# Fitting a minibinder to a bacterial ASCH domain-containing protein

This site on a bacterial ASCH domain-containing protein mixes exposed hydrophobic side chains with lysines and acids. A binder has to cover the nonpolar surface while leaving the nearby charges either paired or in contact with water. The binder here is an 88-residue helical miniprotein.

Target sequence: MQFTSKLRERIKNGEITTSIRIWKKPHVKSGGVYRMEEGNIVVTSIREISFEDISESLAKESGFNNIVDLVKTAKHGNGQNIYFINFFYEESDN

Starting binder sequence: SIRAIKKLLFKILDLIIAVDKKVEDEEIKSALDELLYAVIKSHQNITPGTIEDLREKLNRMKPYSPESPDLREMYDEVKEAYEEMLRQ

Structure prediction before any mutation:
């Protein structure tokens, strides 16, 4: 589960805990753990939503200026299913 | 219908991604962003007003004549998806 470098500090600080992805099928699962830098993304939930559920406030919460920027970034390949993902960042134990 | 608007939305999104990679003209990129916004709003709330706004944004693209055959085909697909939406 990858994020642009611009978002990574805000994710590590806990400011961003949501991601919108447009895929053919889920690429992550609830309870999944995915490496990011020196720690991990821990997915707490994933559910399918519709475009009606994407608001300007959700775009800002996810780290984007507006809905258009969010949708352009969320698109991966030819998938058309919209996934709303909740997660948190967990630093590795030293 | 809602299905037809969703089809149009993804055709516009595919065109935007292709244009972002191949074209440097910021006016065309901005016009495509406005078109994407209009189709999202139409999908969220189908009204004569949102459909008319979508039509106006598509009409702003009429002068755009892509030199790339691939881009022209994608643009034509957007226009056809819009016309199909109107027939439903």

All structures and outcomes below are computed, and none has been checked by experiment.

In the starting model, binder helix 1 lies against target F51, V71, K72 and K75, while helix 2 meets target F51, I54, I67, V68 and K72. Target residues are always identified as such; all others belong to the binder. Each variant is compared with the reference, the best design up to that point.

## Helix 2 and the neighborhood of target K72

What follows from I to K at position 2 together with Q to K at position 44?

Result: Predicted binding is reduced. K2 gives up a marginal contact with target E52, whereas K44 keeps the hydrogen bond to the backbone of target I54 and rests against target E52. Neither substitution can be blamed alone.

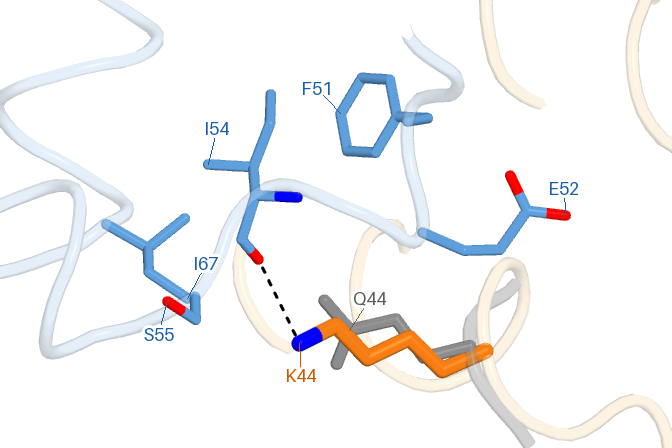
Q to K at position 44, with the old side chain gray, the new one orange, and target residues including F51, E52 and I54 blue. Throughout, dashed lines are the polar contacts of just the one model drawn; the text counts only contacts that most of the models share.

How does the binder fare with D to L at position 33 and H to F at position 43?

Result: It comes out far behind in the prediction. Leucine cannot reproduce the salt bridge from D33 to target K72 and only grazes target V68. F43 still meets target F51, which suggests, without proving, that position 33 is responsible.

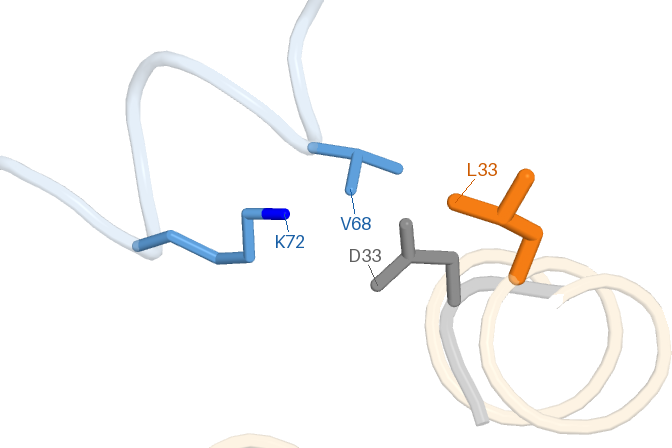
D to L at position 33, beside target V68 and K72.

What does Y to T at position 37 do?

Result: The calculation disfavors it. The tyrosine ring lies on target V68, which the short threonine scarcely reaches, so this hydrophobic spot is probably less well covered.

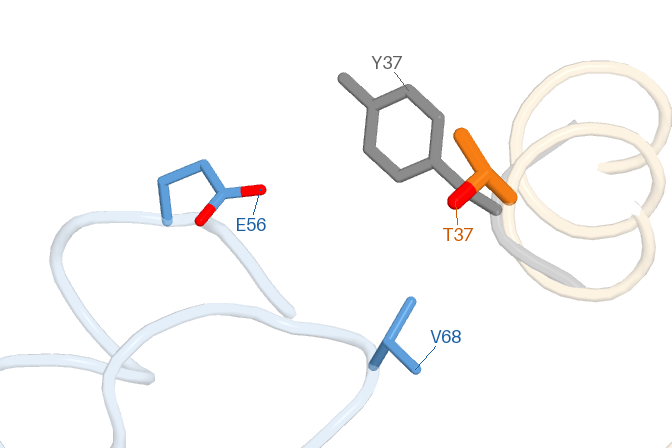
Y to T at position 37, near target E56 and V68.

How does I to Y at position 16 compare?

Result: The variant is a poorer predicted binder. Both side chains touch target K72, but with tyrosine that lysine loses its salt bridge to D20 and its contact with L13. The larger ring may disturb their arrangement.

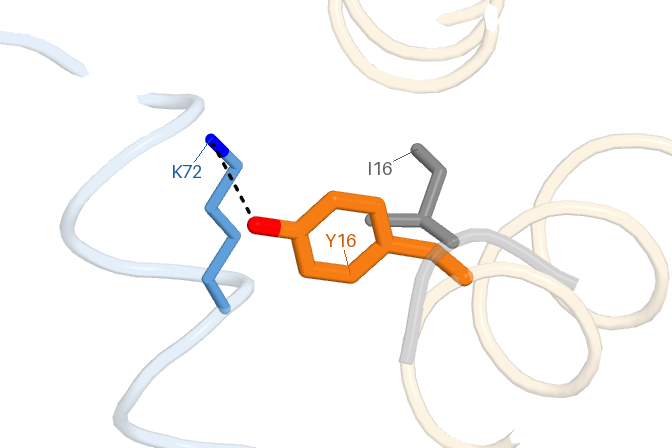
I to Y at position 16, beside target K72.

## The rim and helix 3

What happens with Q to G at position 44?

Result: Predicted binding is essentially unchanged, and the reference stays. The hydrogen bond to the backbone of target I54 disappears. It may be dispensable, or offset by new contacts such as one from K6 to target N81.

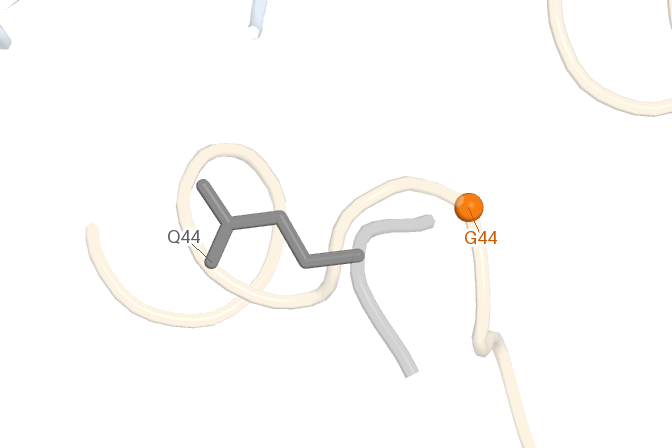
Q to G at position 44, with the old binder superposed on the new pose.

What is the effect of L to I at position 58?

Result: The variant comes out ahead in the prediction and becomes the reference. Neither side chain at this helix 3 position makes a lasting contact with the target. Elsewhere, I40 gains contact with target V71 and Q44 with target F51, perhaps because the helices settle differently.

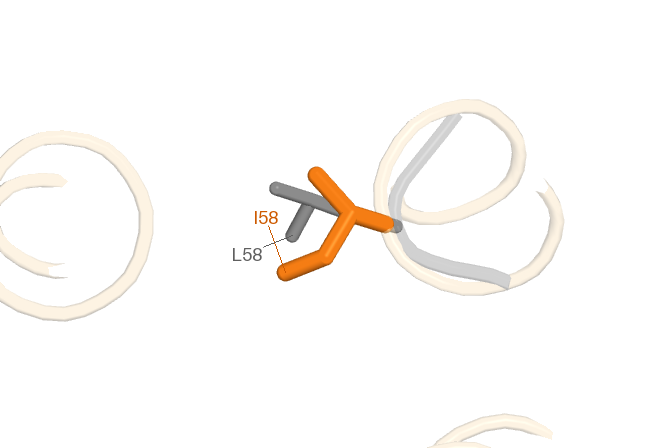
L to I at position 58 of the binder.

## Along target V68, K72 and K75

How does Y to H at position 37 fare?

Result: It is predicted to be deleterious. Histidine still touches target V68, but I40 loses target V71 and Q44 loses target F51. The smaller, more polar ring may seat helix 2 less well.

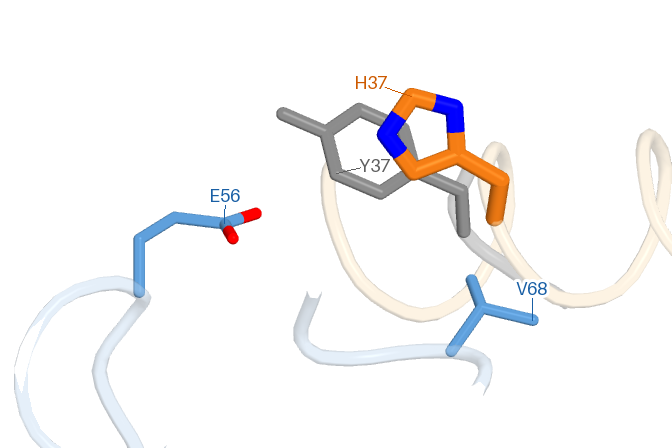
Y to H at position 37, near target E56 and V68.

What follows from D to W at position 33?

Result: The calculation strongly disfavors it. The binder can no longer be placed reliably, so its new contacts are unknown. Putting a bulky, uncharged ring where aspartate pairs with target K72 is a plausible cause.

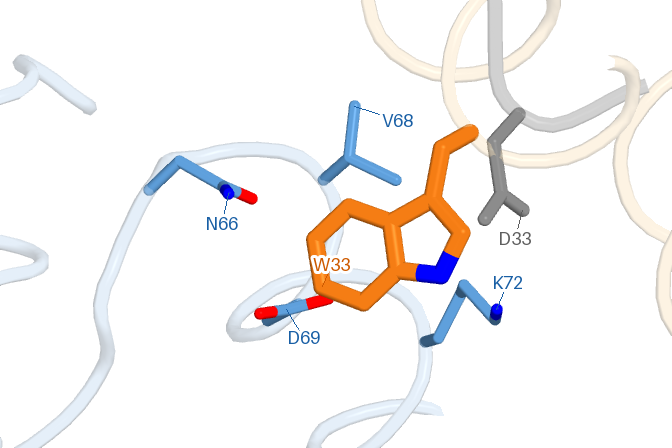
D to W at position 33, superposed on the earlier pose near target V68, D69 and K72.

What about D to Y at position 33?

Result: Predicted binding is greatly reduced. Tyrosine keeps contact with target V68 and replaces the salt bridge to target K72 with a hydrogen bond, while L36, I40 and H43 lose packing contacts. A neutral ring seems a poor replacement for a charge here.

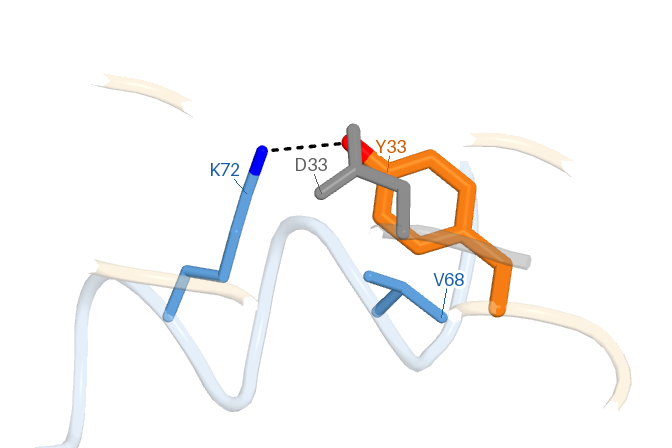
D to Y at position 33, beside target V68 and K72.

What happens when I to R at position 16 joins D to W at position 20?

Result: This is a much poorer predicted binder. R16 still touches target K72 but brings a positive charge close to it, just as W20 removes a salt bridge to that lysine. Both substitutions probably worsen the local charge balance, though their shares are unknown.

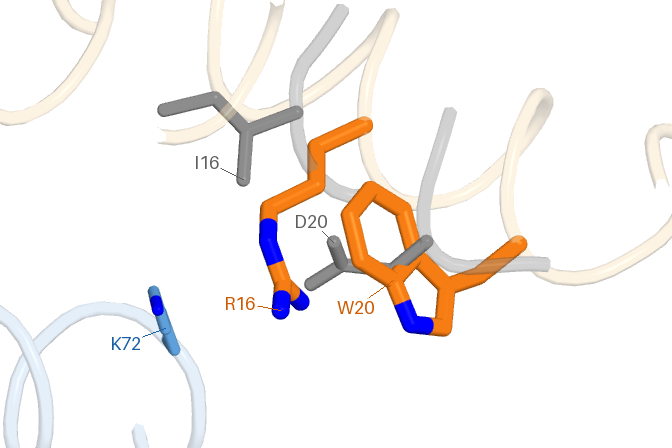
I to R at position 16 and D to W at position 20, around target K72.

What does F to G at position 10 do?

Result: The variant falls far behind in the prediction, with no dependable bound arrangement. In the reference, F10 nestles among target I22, F51, K75 and Q80. Glycine would leave that space empty and may also loosen helix 1.

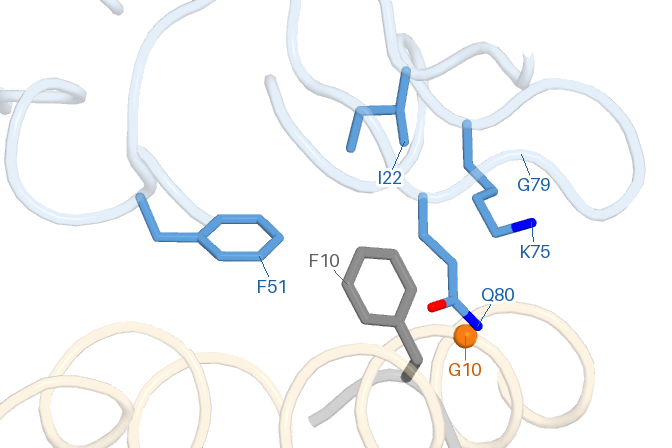
F to G at position 10, among target I22, F51, K75 and Q80.

## Target F51 and the adjoining helix

How does L to F at position 9 fare alongside D to R at position 33?

Result: Predicted binding is improved, and both substitutions enter the reference. F9, like leucine, lies on target F51 but offers a broader, aromatic surface. R33 keeps contact with target V68 and pairs with target D69, at the price of sitting near the positive target K72. This variant alone cannot divide the credit.

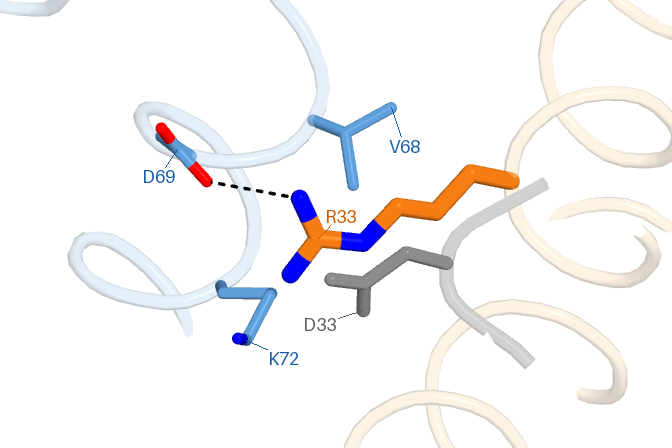
D to R at position 33, beside target V68, D69 and K72.

What is the effect of F to Y at position 9?

Result: It is disfavored by the calculation. The ring stays on target F51, but I5 loses that residue, and L13 and I16 lose target K72. Accommodating the polar hydroxyl may shift helix 1.

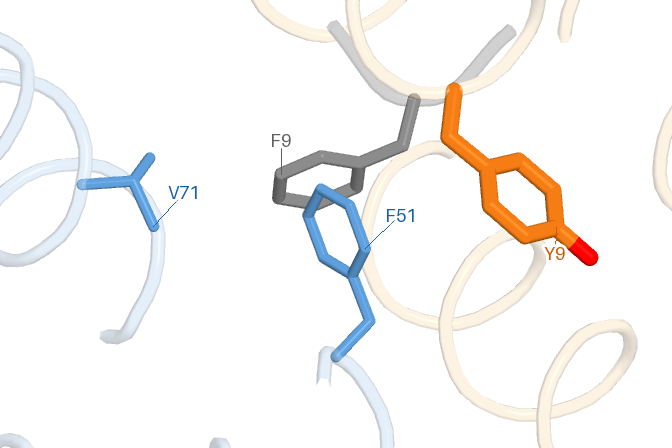
F to Y at position 9, near target F51 and V71.

What follows from Y to S at position 37 with Q to D at position 44?

Result: The pair comes out behind in the prediction. In this reference, Y37 covers target E56, I67 and V68 and makes hydrogen bonds there; serine merely brushes target I67. D44 also drops the contact with target E52. The result fits the other substitutions of Y37, although D44 may contribute.

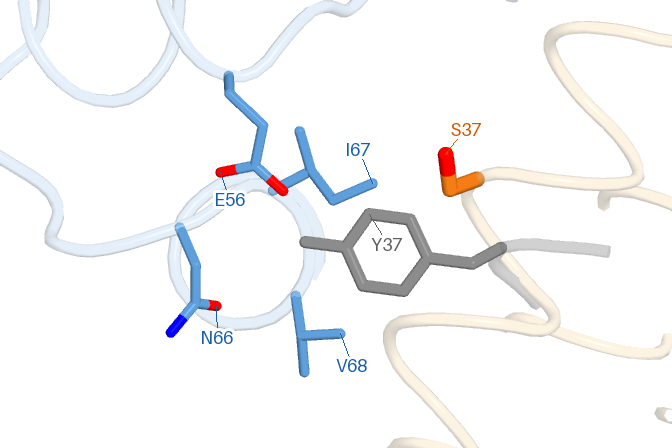
Y to S at position 37, near target E56, I67 and V68.

How does K to S at position 6 compare?

Result: It is predicted to be about neutral and is not carried forward. K6 touches target Q80 and hydrogen-bonds to its backbone, whereas serine touches target F51. Either the exchange is even or neither contact matters much.

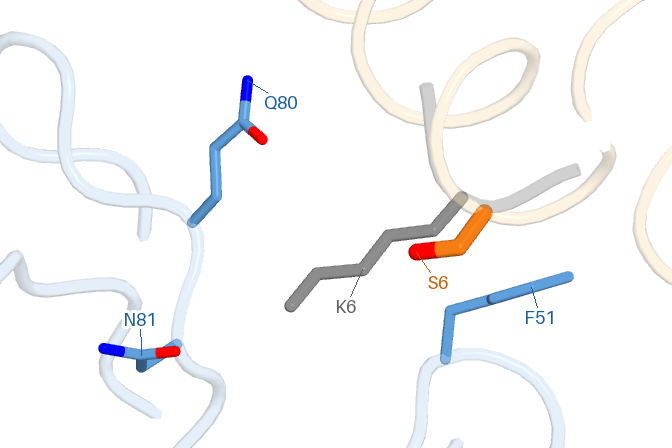
K to S at position 6, near target F51, Q80 and N81.

What does F to L at position 9 do?

Result: Predicted binding is sharply reduced. Leucine now hardly reaches target F51, and neighboring I5 and K6 lose contacts too. Because R33 stays in place, this reversal isolates the value of F9 in this reference, probably a matter of reach and nonpolar surface.

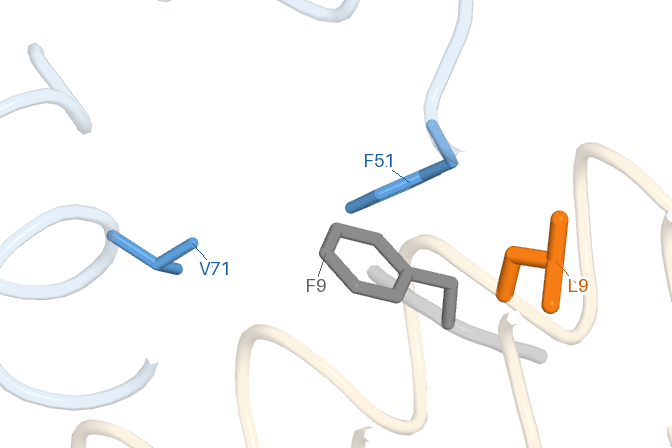
F to L at position 9, near target F51 and V71.

What happens with H to L at position 43?

Result: The calculation favors it, and L43 joins the reference. Leucine gives up a hydrogen bond to target E52 but stays on target F51, while F9 and I40 gain target V71 and L36 gains target K72. A compact nonpolar residue may let both helices fit more closely.

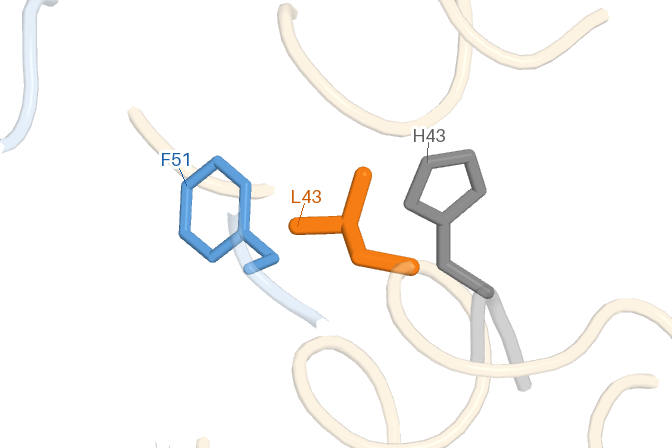
H to L at position 43 beside target F51, with the old binder superposed on the new pose.

How does the binder fare with L to E at position 13 and R to I at position 33?

Result: The pair is predicted to be highly deleterious, and the model yields no trustworthy complex. Glutamate would put a charge where L13 sits against target V71, K72 and K75, and isoleucine cannot form the salt bridge to target D69. Either or both could account for the loss.

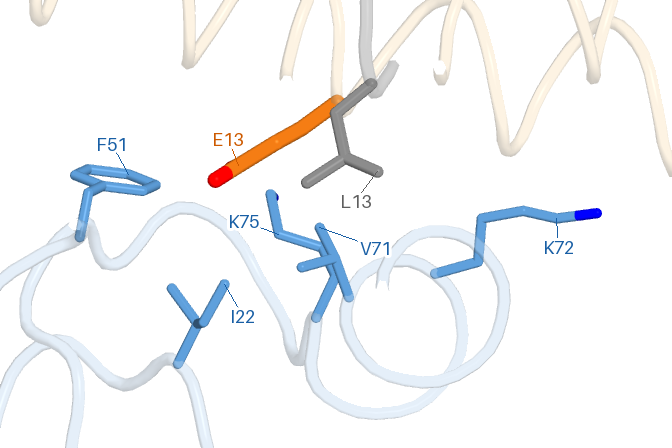
L to E at position 13, superposed on the earlier pose near target V71, K72 and K75.

What is the effect of L to Y at position 43?

Result: The variant is a far poorer predicted binder. Tyrosine keeps contact with target F51 and hydrogen-bonds to target E52, yet L36 loses target K72 and I40 loses target V71. As with histidine, that bond appears to come at the expense of packing along helix 2.

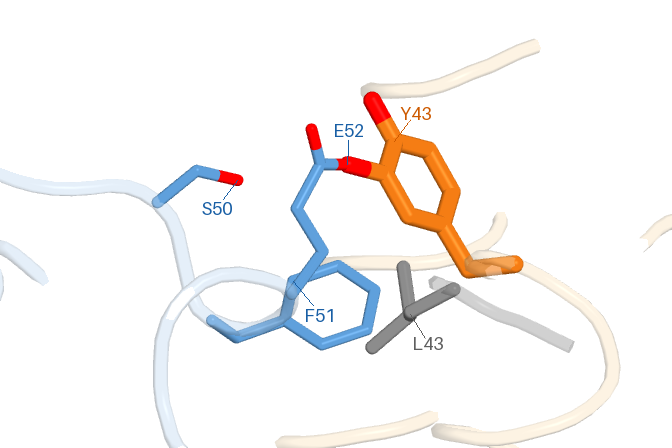
L to Y at position 43 near target F51 and E52, with the old binder superposed on the new pose.

## The whole interface

The best design carries L to F at position 9, D to R at position 33, H to L at position 43 and L to I at position 58. It comes out far ahead of the start in the prediction, with a confidently modelled interface.

Final binder sequence: SIRAIKKLFFKILDLIIAVDKKVEDEEIKSALRELLYAVIKSLQNITPGTIEDLREKINRMKPYSPESPDLREMYDEVKEAYEEMLRQ

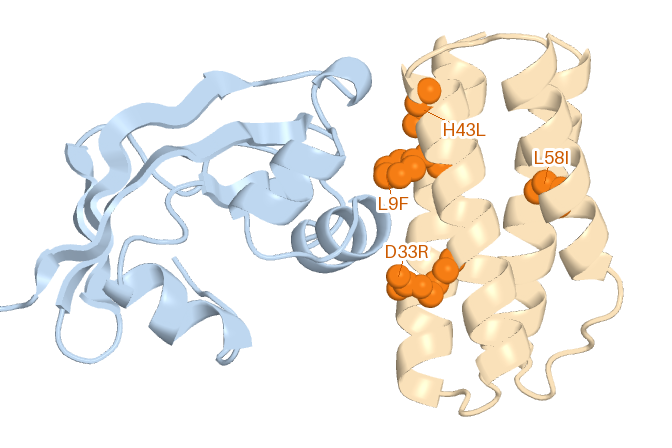
The final complex, with the target pale blue, the binder pale orange and side chains that differ from the start as orange spheres.

The predictions favor a nonpolar center: phenylalanine at position 9 and leucine at 43 on target F51, F10 against target I22, K75 and Q80, and L13 and I40 on target V71. Tyrosine at 37 is preferred over smaller residues for covering target I67 and V68, and isoleucine at 58 appears to help indirectly.

Around that center, the favored design pairs charges: D14 with target K75, D20 with target K72, and R33 with target D69, although arginine is never compared with aspartate in isolation. Positions 6 and 44 tolerate serine and glycine, respectively. The calculations argue against uncharged residues at 33, tyrosine at 9, 16 or 43, removal of the ring at 10, and probably any extra positive charge near target K72 that lacks an acidic partner.